A binder for this site has to grip a surface that is mostly polar and offers only a few greasy footholds. The target is a cytidyltransferase-like domain-containing protein from Alphaproteobacteria, and the sequence shown may be just one domain of it. Its binding site is rich in threonine and asparagine, whose side chains are small and polar. Set among them are a leucine, a proline and a tryptophan that can be covered by nonpolar groups, along with one lysine and one glutamate that carry opposite charges. A good partner must cover the greasy spots without stranding the polar ones, and must put each charge where it is welcome. In this document, structures and binding effects alike are inferred by computation, not observed.

Target sequence: MDNLVLVSGGFDPLHSGHIALINEAAKHGEVIVLLNSDNWLRNKKGKEFLSFKERKIIMNSIKKVIDVIGFDDTDKTCIDGIKKTIKKYPDRVIKFANGGDRNNNTTPEVTFCLKNNVENLWGIGGDFKMNSSSWILENWTKIKGKVS

The starting design was an 87-residue minibinder that met the site with its second and third helices and the loop that follows them.

Starting binder sequence: SDKLEKAVRKTFDKDLKKIHSLNSKEIKKLAIELLEIVNKYPIYSKKMKEFVKVLQELAKMVSNPNKLPPKEELIKKFEEMEKILNQ

The predicted pose of the binder on its target:
């Protein structure tokens, strides 16, 4: 049985950097997406671009993604998503893909994974800064904001 | 930060007293205890940022549950953290 590899995020809007991340994670097993809530997106960037319902449909359509799990992110972590995955797939080896270029590698998720025999994978997607959701949205609105 | 350093120091000093009698799995548990303390405090001094950086390296070393390094390598990371706390 292949390993499960968890990737977390809002994926809003989805872009090629997200696909590169998922393809890289897929080298380590079957990919499960832990999908953040609309409220998490609102707190992060003011408003969700696509609703959770839309984002879940989109993420489930990605070839290498075998499941999409929503979770309680009120504590600003995805630990609830990891717990739900362990419960749903109790006989599978689970690995967690820590996000790319971050200065803080001592997140609560790292600690939780260490305690629960979930292997932390490092550097997944860190070299794929082709696009970002915020950059895409800013670039789109910048055309509307220009005065000639 | 005064708060983070105070919270870490008691646990860290206790860990150092027993670390040479422990195996790699037990030393991993000590690292987890320190990570739990670090995760409670949002503000770091320069000293504690250096401490946490070494703790992050240790977390990476023990991330694969099926391939723990020899305890001597883990102990070296604790000794590195001790030097930082005492500067």
């Amino acid at each position: 049985m292949d390993n499960l590899v968890l990737v977390s995020g809002g994926f809003d809007p989805l872009h090629s950097g997200h696909i590169a991340l998922i393809n890289e994670a897929a080298k380590h097993g079957e990919v499960i997406v832990l999908l953040n809530s609309d409220n998490w997106l609102r707190n992060k960037k003011g408003k969700e671009f696509l609703s959770f319902k839309e984002r879940k449909i989109i993420m489930n359509s990605i070839k290498k993604v075998i499941d999409v799990i929503g979770f309680d992110d009120t504590d600003k972590t995805c630990i609830d998503g990891i717990k739900k995955t362990i419960k749903k797939y109790p006989d599978r080896v689970i690995k967690f893909a820590n996000g790319g270029d971050r200065n803080n590698n001592t997140t609560p998720e790292v600690t939780f994974c260490l305690k629960n025999n979930v292997e932390n994978l490092w550097g997944i997607g860190g070299d794929f800064k082709m696009n970002s959701s915020s950059w895409i949205l800013e670039n789109w609105t910048k055309i509307k904001g220009k005065v000639s | 930060s005064d708060k983070l350093e105070k919270a870490v120091r008691k646990t860290f000093d206790k860990d150092l007293k027993k670390i040479h009698s422990l195996n790699s799995k037990e030393i991993k548990k000590l690292a987890i205890e320190l990570l739990e303390i670090v995760n409670k405090y949002p503000i770091y001094s320069k000293k504690m940022k250096e401490f946490v950086k070494v703790l992050q390296e240790l977390a990476k070393m023990v991330s694969n549950p099926n391939k723990l390094p020899p305890k001597e390598e883990l102990i070296k990371k604790f000794e590195e953290m001790e030097k930082i706390l005492n500067q």

In the starting model, binder helix 2 lay along the target stretch from Thr106 to Lys115. Binder Lys28 and Ile32 covered target Leu114, and Ile32 also touched Lys115. Binder Leu35 sat against target Thr106 and Thr111, Glu36 formed a salt bridge with target Lys115, and Asn39 met target Pro108 and Thr111. From binder helix 3, Val52 and Gln56 reached target Thr106, Lys60 lay against target Trp122, and Ser63 met target Asn120 and Trp122. Binder loop residues Asn64 and Pro65 rested on target Glu119, with Pro65 also touching target Asn117. This was the first current lead.

The first variant carried Pro65Val, in the binder loop just after helix 3. It was predicted to bind worse than the current lead, which stayed in place. Proline had touched target Asn117 and Glu119, while valine kept only Asn117. Binder Asn64 also lost Glu119, and contacts from Lys28 to Leu114 and from Ser63 to Asn120 disappeared. The likely reason is the weakened hold around Glu119, since valine is nonpolar too and greasiness alone did not preserve it.

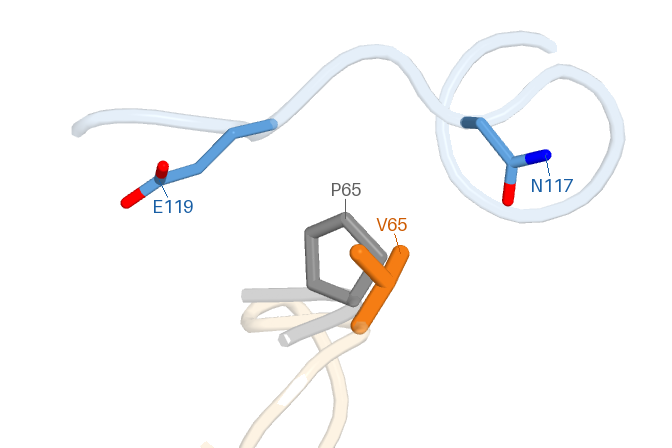
Pro65Val beside target Asn117 and Glu119, with the old side chain in gray, the new one in orange and the target's residues in blue. The close-ups each come from a single predicted structure, whose polar contacts are dashed; a bond that most other predictions lack is treated as absent in the text.

Another variant combined three mutations: Asn23Asp in a binder loop, Ile32Val in helix 2 and Asn64Gly in the loop after helix 3. By the model, it was far less likely to bind, and the current lead was kept. Asn23 had no steady contact with the target, but Ile32 had covered target Leu114 and Lys115, and Asn64 had rested on Glu119. The model did not settle on a placement for the variant, so no new contacts can be read. Two contacting side chains were trimmed at once, which may have cost too much surface, but the three effects cannot be separated.

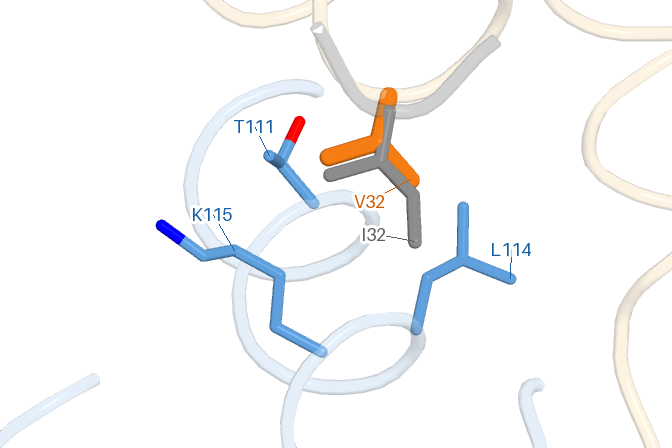
Ile32Val, with target Thr111, Leu114 and Lys115.

Lys60Asp, in binder helix 3, reversed a charge. The modelled interface deteriorated badly, and the lead did not change. The lysine had lain against target Trp122. The aspartate instead formed a salt bridge with target Arg102, and the contact with Trp122 was gone. Binder Ser63 gained a hydrogen bond to the backbone of target Asn120 but lost its packing there, and Pro65 lost Glu119. The new salt bridge apparently did not repay the loss of the long lysine chain against the tryptophan.

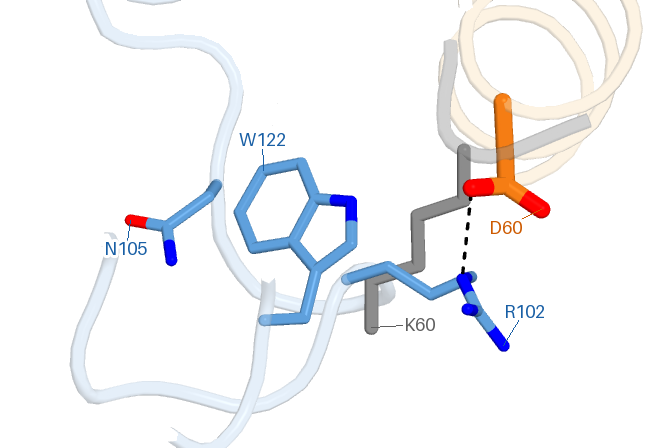
Lys60Asp, with target Arg102, Asn105 and Trp122.

Leu35Ile, in the middle of binder helix 2, exchanged one greasy side chain for another of the same size. The predicted effect was strongly negative, so the leucine stayed. It had sat against target Thr106 and Thr111, and with isoleucine the model gave no dependable placement. Because the two residues are equally nonpolar, the difference probably lies in shape: isoleucine branches next to the backbone and leucine does not.

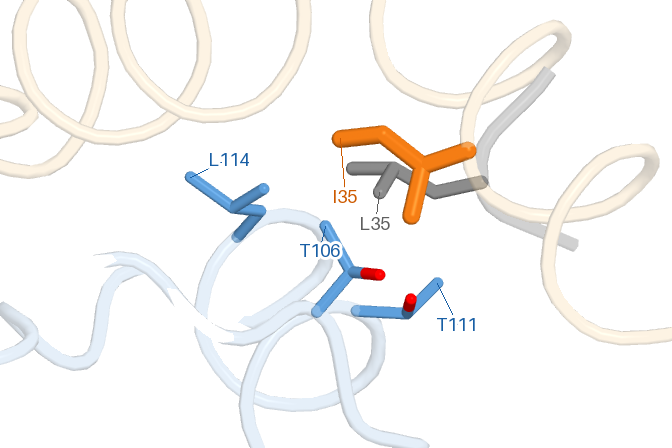
Leu35Ile, with target Thr106, Thr111 and Leu114.

The following variant joined Ile32Asp in helix 2 with Asn64Leu and Pro65Gly in the loop after helix 3. It was predicted to bind far worse, and the current lead remained. Ile32 had covered target Leu114 and Lys115, Asn64 had rested on Glu119, and Pro65 had touched Asn117 and Glu119. None of these contacts could be traced in the variant, whose placement was unreliable. An acid is a poor match for Leu114, though it might have attracted Lys115. With three contacting positions altered together, the blame cannot be divided.

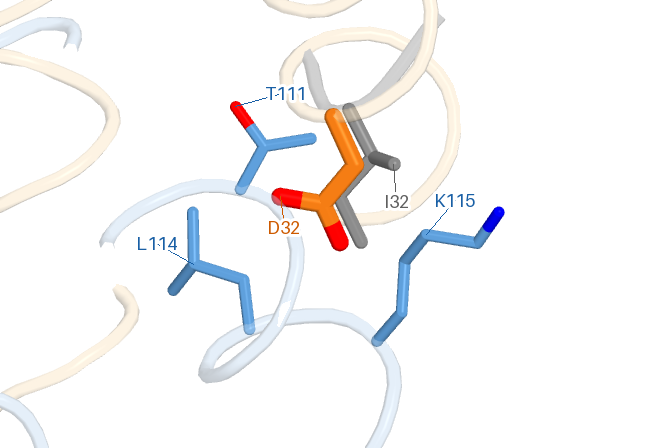
Ile32Asp, laid onto the earlier design's pose, with target Thr111, Leu114 and Lys115.

Asn39Leu changed a polar residue near the end of binder helix 2 into a greasy one. The modelled interface improved, and this variant became the current lead. Asparagine had touched target Pro108 and formed a hydrogen bond with Thr111. Leucine gave up that bond, kept Pro108 and added Thr107. Here, nonpolar cover over the proline and the threonine's methyl group seems to have been worth more than the single hydrogen bond.

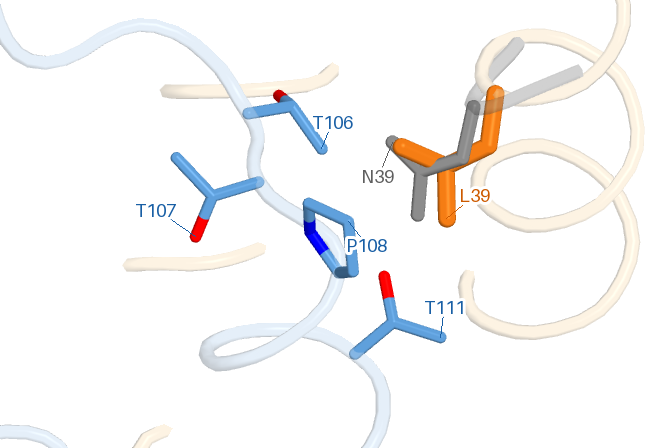
Asn39Leu, with target Thr106, Thr107, Pro108 and Thr111.

At the same position, Leu39Tyr brought in a larger aromatic side chain with a hydroxyl. The variant was less likely to bind, by the model, and Leu39 was retained. Tyrosine still touched target Thr107 and Pro108, and binder Leu35 and Glu36 both gained contact with Thr111. Elsewhere, though, binder Ser63 lost its packing on Asn120 and its hydrogen bond to Trp122, and Pro65 lost Glu119. The extra bulk may have been accommodated only at the expense of those other contacts.

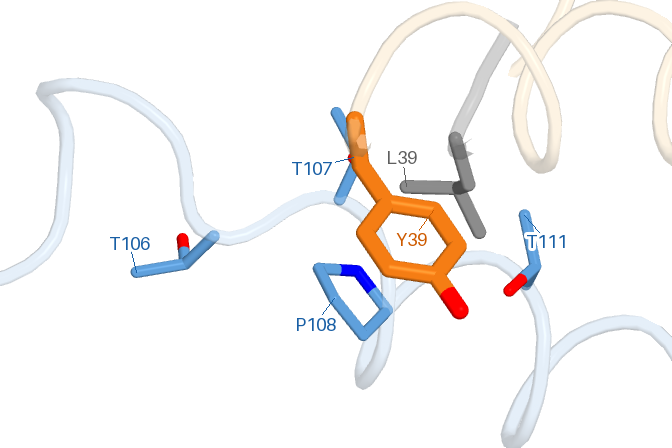
Leu39Tyr, with target Thr106, Thr107, Pro108 and Thr111.

Gln56Ser shortened a polar side chain in binder helix 3. The predicted effect was positive, and the serine was carried forward in a new current lead. Glutamine had lain against target Asn105 and Thr106. Serine lost that packing but formed a hydrogen bond to the backbone of target Asn104. A smaller side chain probably suits this crowded, polar stretch better.

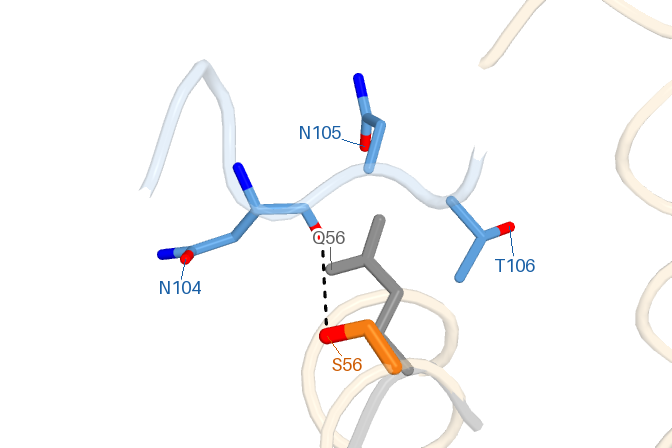
Gln56Ser, with target Asn104, Asn105 and Thr106.

Three mutations came together in the next variant: Glu36Tyr in helix 2, Ala59Phe in helix 3 and Pro65Ile in the loop. It was predicted to bind far worse than the current lead, which was left unchanged. Glu36 had formed a salt bridge with target Lys115, Ala59 had only grazed Val110, Leu114 and Trp122, and Pro65 had touched Asn117 and Glu119. The model found no trustworthy placement for the variant. Losing the charge opposite Lys115 could have hurt, but so could either of the other changes.

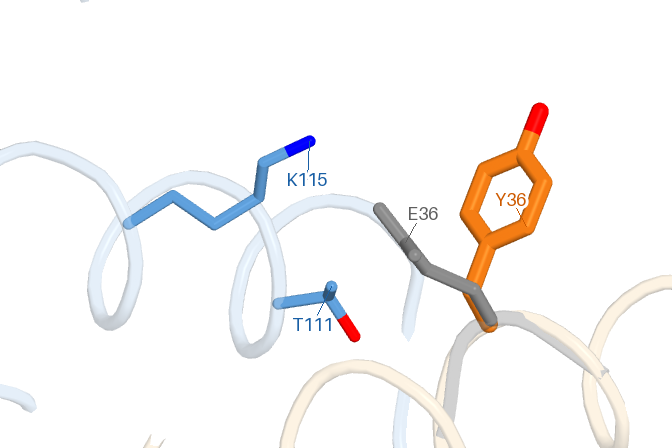
Glu36Tyr, laid onto the earlier design's pose, with target Thr111 and Lys115.

Leu39His in helix 2 was then combined with Ala59Gly and Val62Tyr in helix 3. By the model, this variant was more likely to bind, and it became the current lead. Leucine had touched target Thr107 and Pro108. Histidine touched those two as well as Thr106 and Thr111, and also formed hydrogen bonds to Thr111 and to the backbone of Thr107. Gly59 and Tyr62 each made only marginal contact with Leu114. Binder Ser56 now lay against Thr106, and Ser63 shared a backbone-to-backbone hydrogen bond with Asn120. Histidine can offer both ring surface and polar groups, which may suit this mixed patch, but the variant did not show how much each mutation contributed.

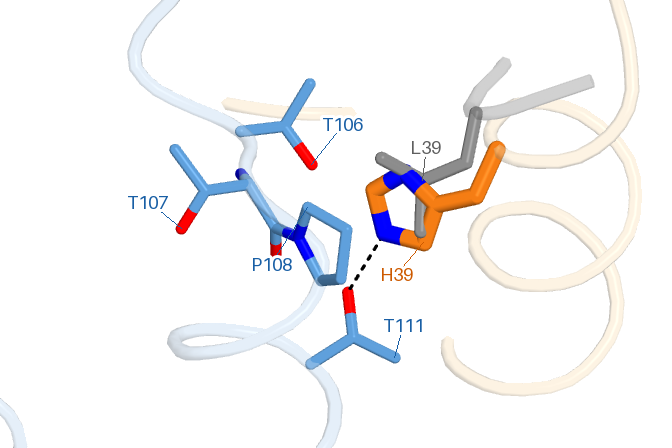
Leu39His, with target Thr106, Thr107, Pro108 and Thr111.

Pro65Lys returned to the loop after helix 3, this time adding a positive charge. The modelled interface deteriorated sharply, and the proline was kept. It had touched target Asn117 and Glu119, whereas lysine only skimmed Val93 and Asn117. Binder Asn64 lost Glu119 too, and Ser63 lost its backbone hydrogen bond with Asn120, while Lys60 gained a contact with Asn105. Lysine might have been expected to attract Glu119, but no such contact formed, and the loss of that anchor again seems the likeliest cause.

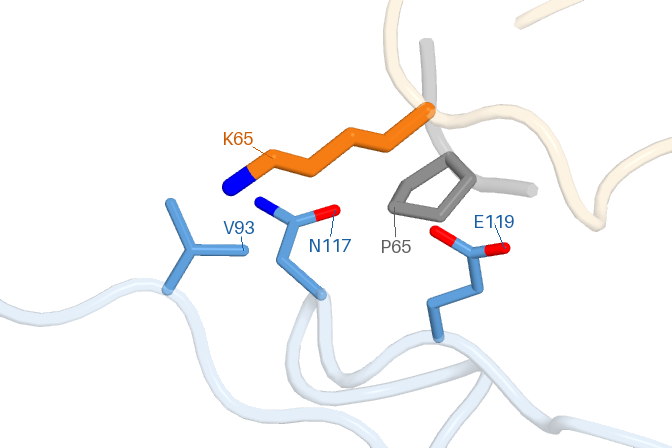
Pro65Lys, with target Val93, Asn117 and Glu119.

Leu35Phe placed an aromatic ring in the middle of binder helix 2. The predicted effect was negative, and large, so the current lead stood. Leucine had been resting on target Thr111, and the model did not settle on a placement for the phenylalanine variant. Phenylalanine is nonpolar but bulkier. Together with the earlier isoleucine result, this suggests that the position is sensitive to shape and not just to greasiness.

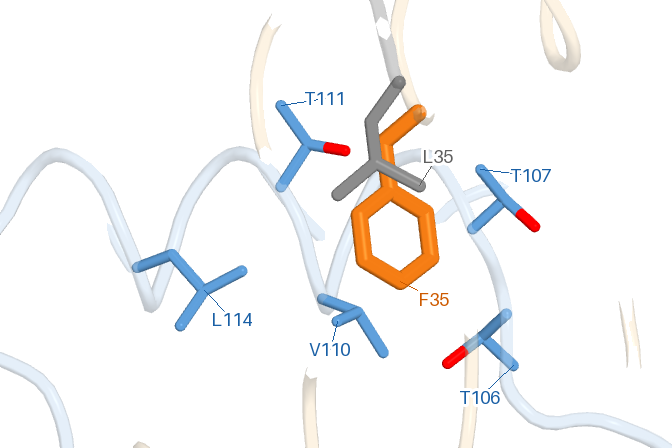
Leu35Phe, with target Thr106, Thr107, Val110, Thr111 and Leu114.

Pro65Ala cut the loop proline back to a single methyl group. The variant was far less likely to bind, by the model, and was not carried forward. Alanine kept the contact with target Asn117 but lost Glu119, the same local loss seen with valine. Its smaller side chain probably left Glu119 uncovered.

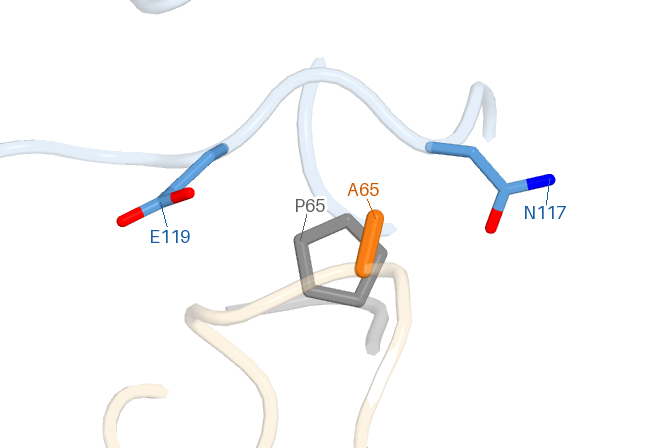
Pro65Ala, with target Asn117 and Glu119.

Ser56Arg put a long, positively charged side chain into binder helix 3. It was predicted to bind worse, and serine was retained. The listed contacts do not explain this, because serine and arginine both touched target Asn105 and Thr106. The size of arginine is a plausible reason, given that the position had already fared better with serine than with glutamine.

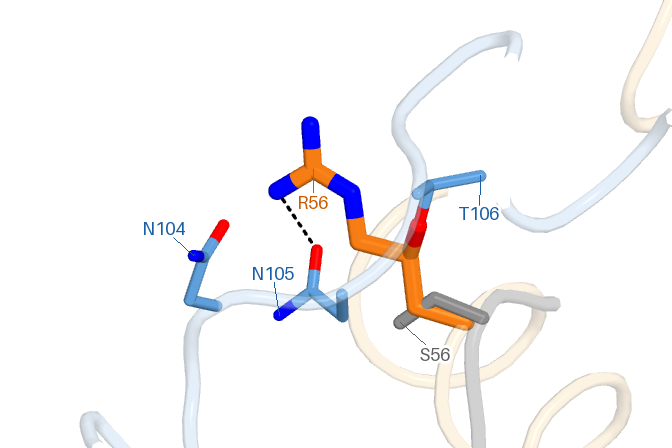
Ser56Arg, with target Asn104, Asn105 and Thr106.

Ser56Ala removed only the hydroxyl at the same position. The modelled interface came out about the same, and the current lead was not replaced. Alanine touched target Asn105 and Thr106 just as serine had. The hydroxyl therefore seems to have contributed little in this version of the design, and small size looks like the feature that matters.

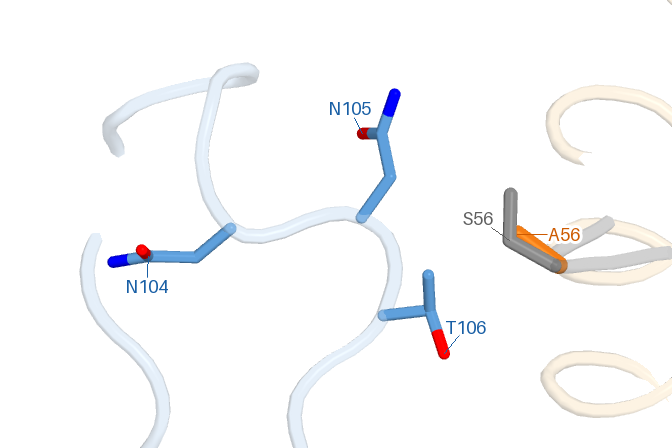
Ser56Ala, with target Asn104, Asn105 and Thr106.

His39Leu restored the earlier leucine in binder helix 2 while leaving Gly59 and Tyr62 in place. The variant was predicted to bind far worse, so histidine stayed. His39 had touched target Thr106, Thr107, Pro108 and Thr111 and formed hydrogen bonds to Thr111 and the backbone of Thr107. With leucine, the model no longer gave a reliable placement. Leucine cannot form those side-chain hydrogen bonds, which may be why it fell short. The result also isolates the value of histidine alongside Gly59 and Tyr62, although leucine had served well before those two were present.

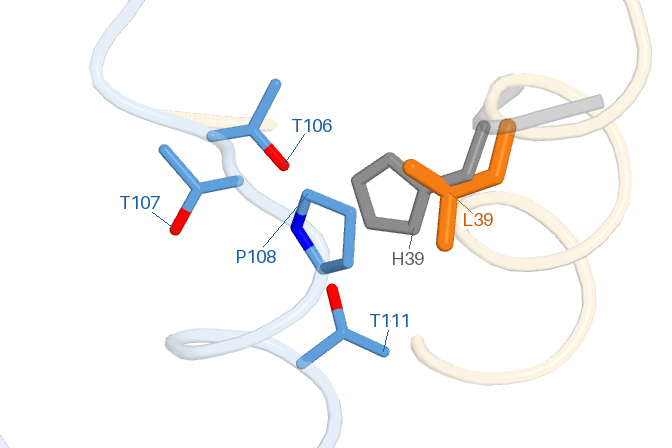
His39Leu, laid onto the earlier design's pose, with target Thr106, Thr107, Pro108 and Thr111.

Ser63Asp introduced a negative charge at the end of binder helix 3. The predicted effect was strongly negative, and the current lead was unchanged. Serine had lain against target Asn120, formed a hydrogen bond to Trp122 and shared a backbone-to-backbone hydrogen bond with Asn120. None of these could be confirmed for aspartate, because its placement was uncertain. A negative charge near target Glu119 is a likely source of trouble.

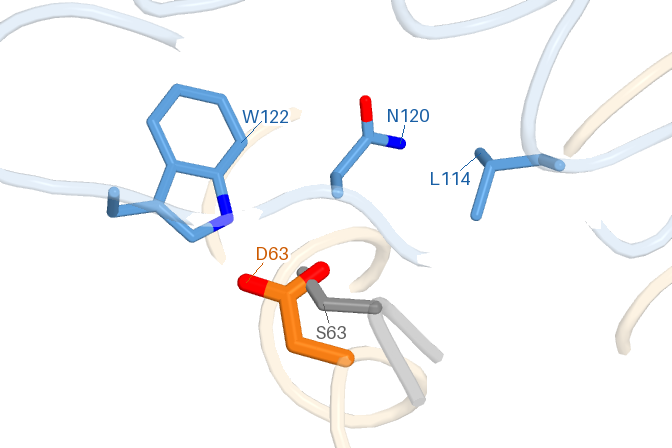
Ser63Asp, laid onto the earlier design's pose, with target Leu114, Asn120 and Trp122.

A further variant carried Leu35Ile and Glu36Gln in helix 2 and Pro65Tyr in the loop after helix 3. By the model, it was far less likely to bind, and the current lead held. Leu35 had rested on target Thr111, Glu36 had formed a salt bridge with Lys115, and Pro65 had touched Asn117 and Glu119. The variant had no dependable placement. Leu35Ile had already done badly alone in the starting design, so it may account for much of the loss, but the shares of glutamine and tyrosine remain unknown.

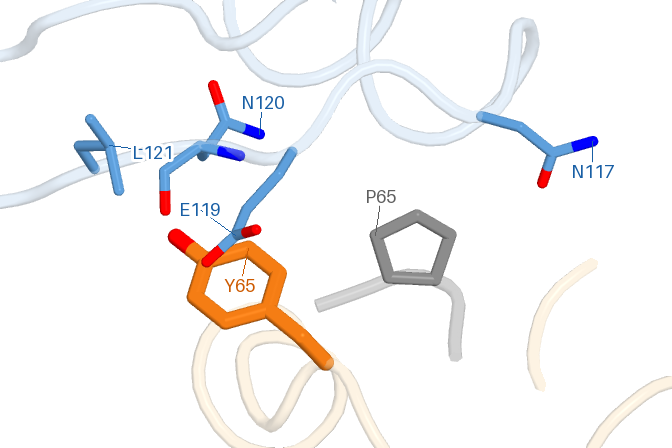
Pro65Tyr, laid onto the earlier design's pose, with target Asn117, Glu119, Asn120 and Leu121.

The overall best was therefore the variant that introduced His39, Gly59 and Tyr62 on top of Ser56. It differed from the starting design by Asn39His, Gln56Ser, Ala59Gly and Val62Tyr. It was predicted to bind far better than the start, and the model was confident in its interface.

Final binder sequence: SDKLEKAVRKTFDKDLKKIHSLNSKEIKKLAIELLEIVHKYPIYSKKMKEFVKVLSELGKMYSNPNKLPPKEELIKKFEEMEKILNQ

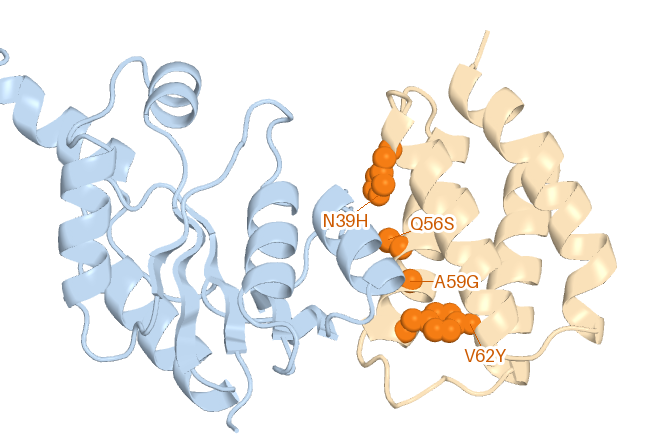
The whole final complex, with the target in pale blue, the binder in pale orange and the side chains that differ from the start as orange spheres.

Taken together, the predictions favored a binder that covers the target's few greasy spots with closely fitted side chains and meets its polar groups with small or mixed ones. Position 39, facing target Thr106 to Thr111, was best served by histidine, which combines ring surface with hydrogen bonding. Leucine improved on asparagine in the earlier design, and tyrosine was worse than leucine. Position 35, against Thr111, favored leucine, since isoleucine and phenylalanine each did far worse alone.

Position 56, beside Asn105 and Thr106, favored a small residue. Serine and alanine were about equal, and glutamine and arginine were less favorable. Position 60 favored lysine, whose long chain covers Trp122, over aspartate. Position 63 favored a small, neutral serine near Asn120 and Trp122, again over aspartate.

Position 65 favored proline, which touches both Asn117 and Glu119. Valine, alanine and lysine each lost Glu119 and fared worse, while glycine, isoleucine and tyrosine were tried only within unsuccessful combinations.

Other lessons are less certain. Ile32 over Leu114, Glu36 opposite Lys115 and Asn64 on Glu119 look worth keeping, but they were changed only alongside other residues. Lys28, which in the final model formed hydrogen bonds to Asn117 and the backbone of Leu114, was never varied. Gly59 and Tyr62 arrived together with His39, so their own value is unresolved. For a new binder to this site, the predictions favor avoiding acids at positions 60 and 63, bulk at position 56 and any replacement of Leu35 or Pro65 that was tried here.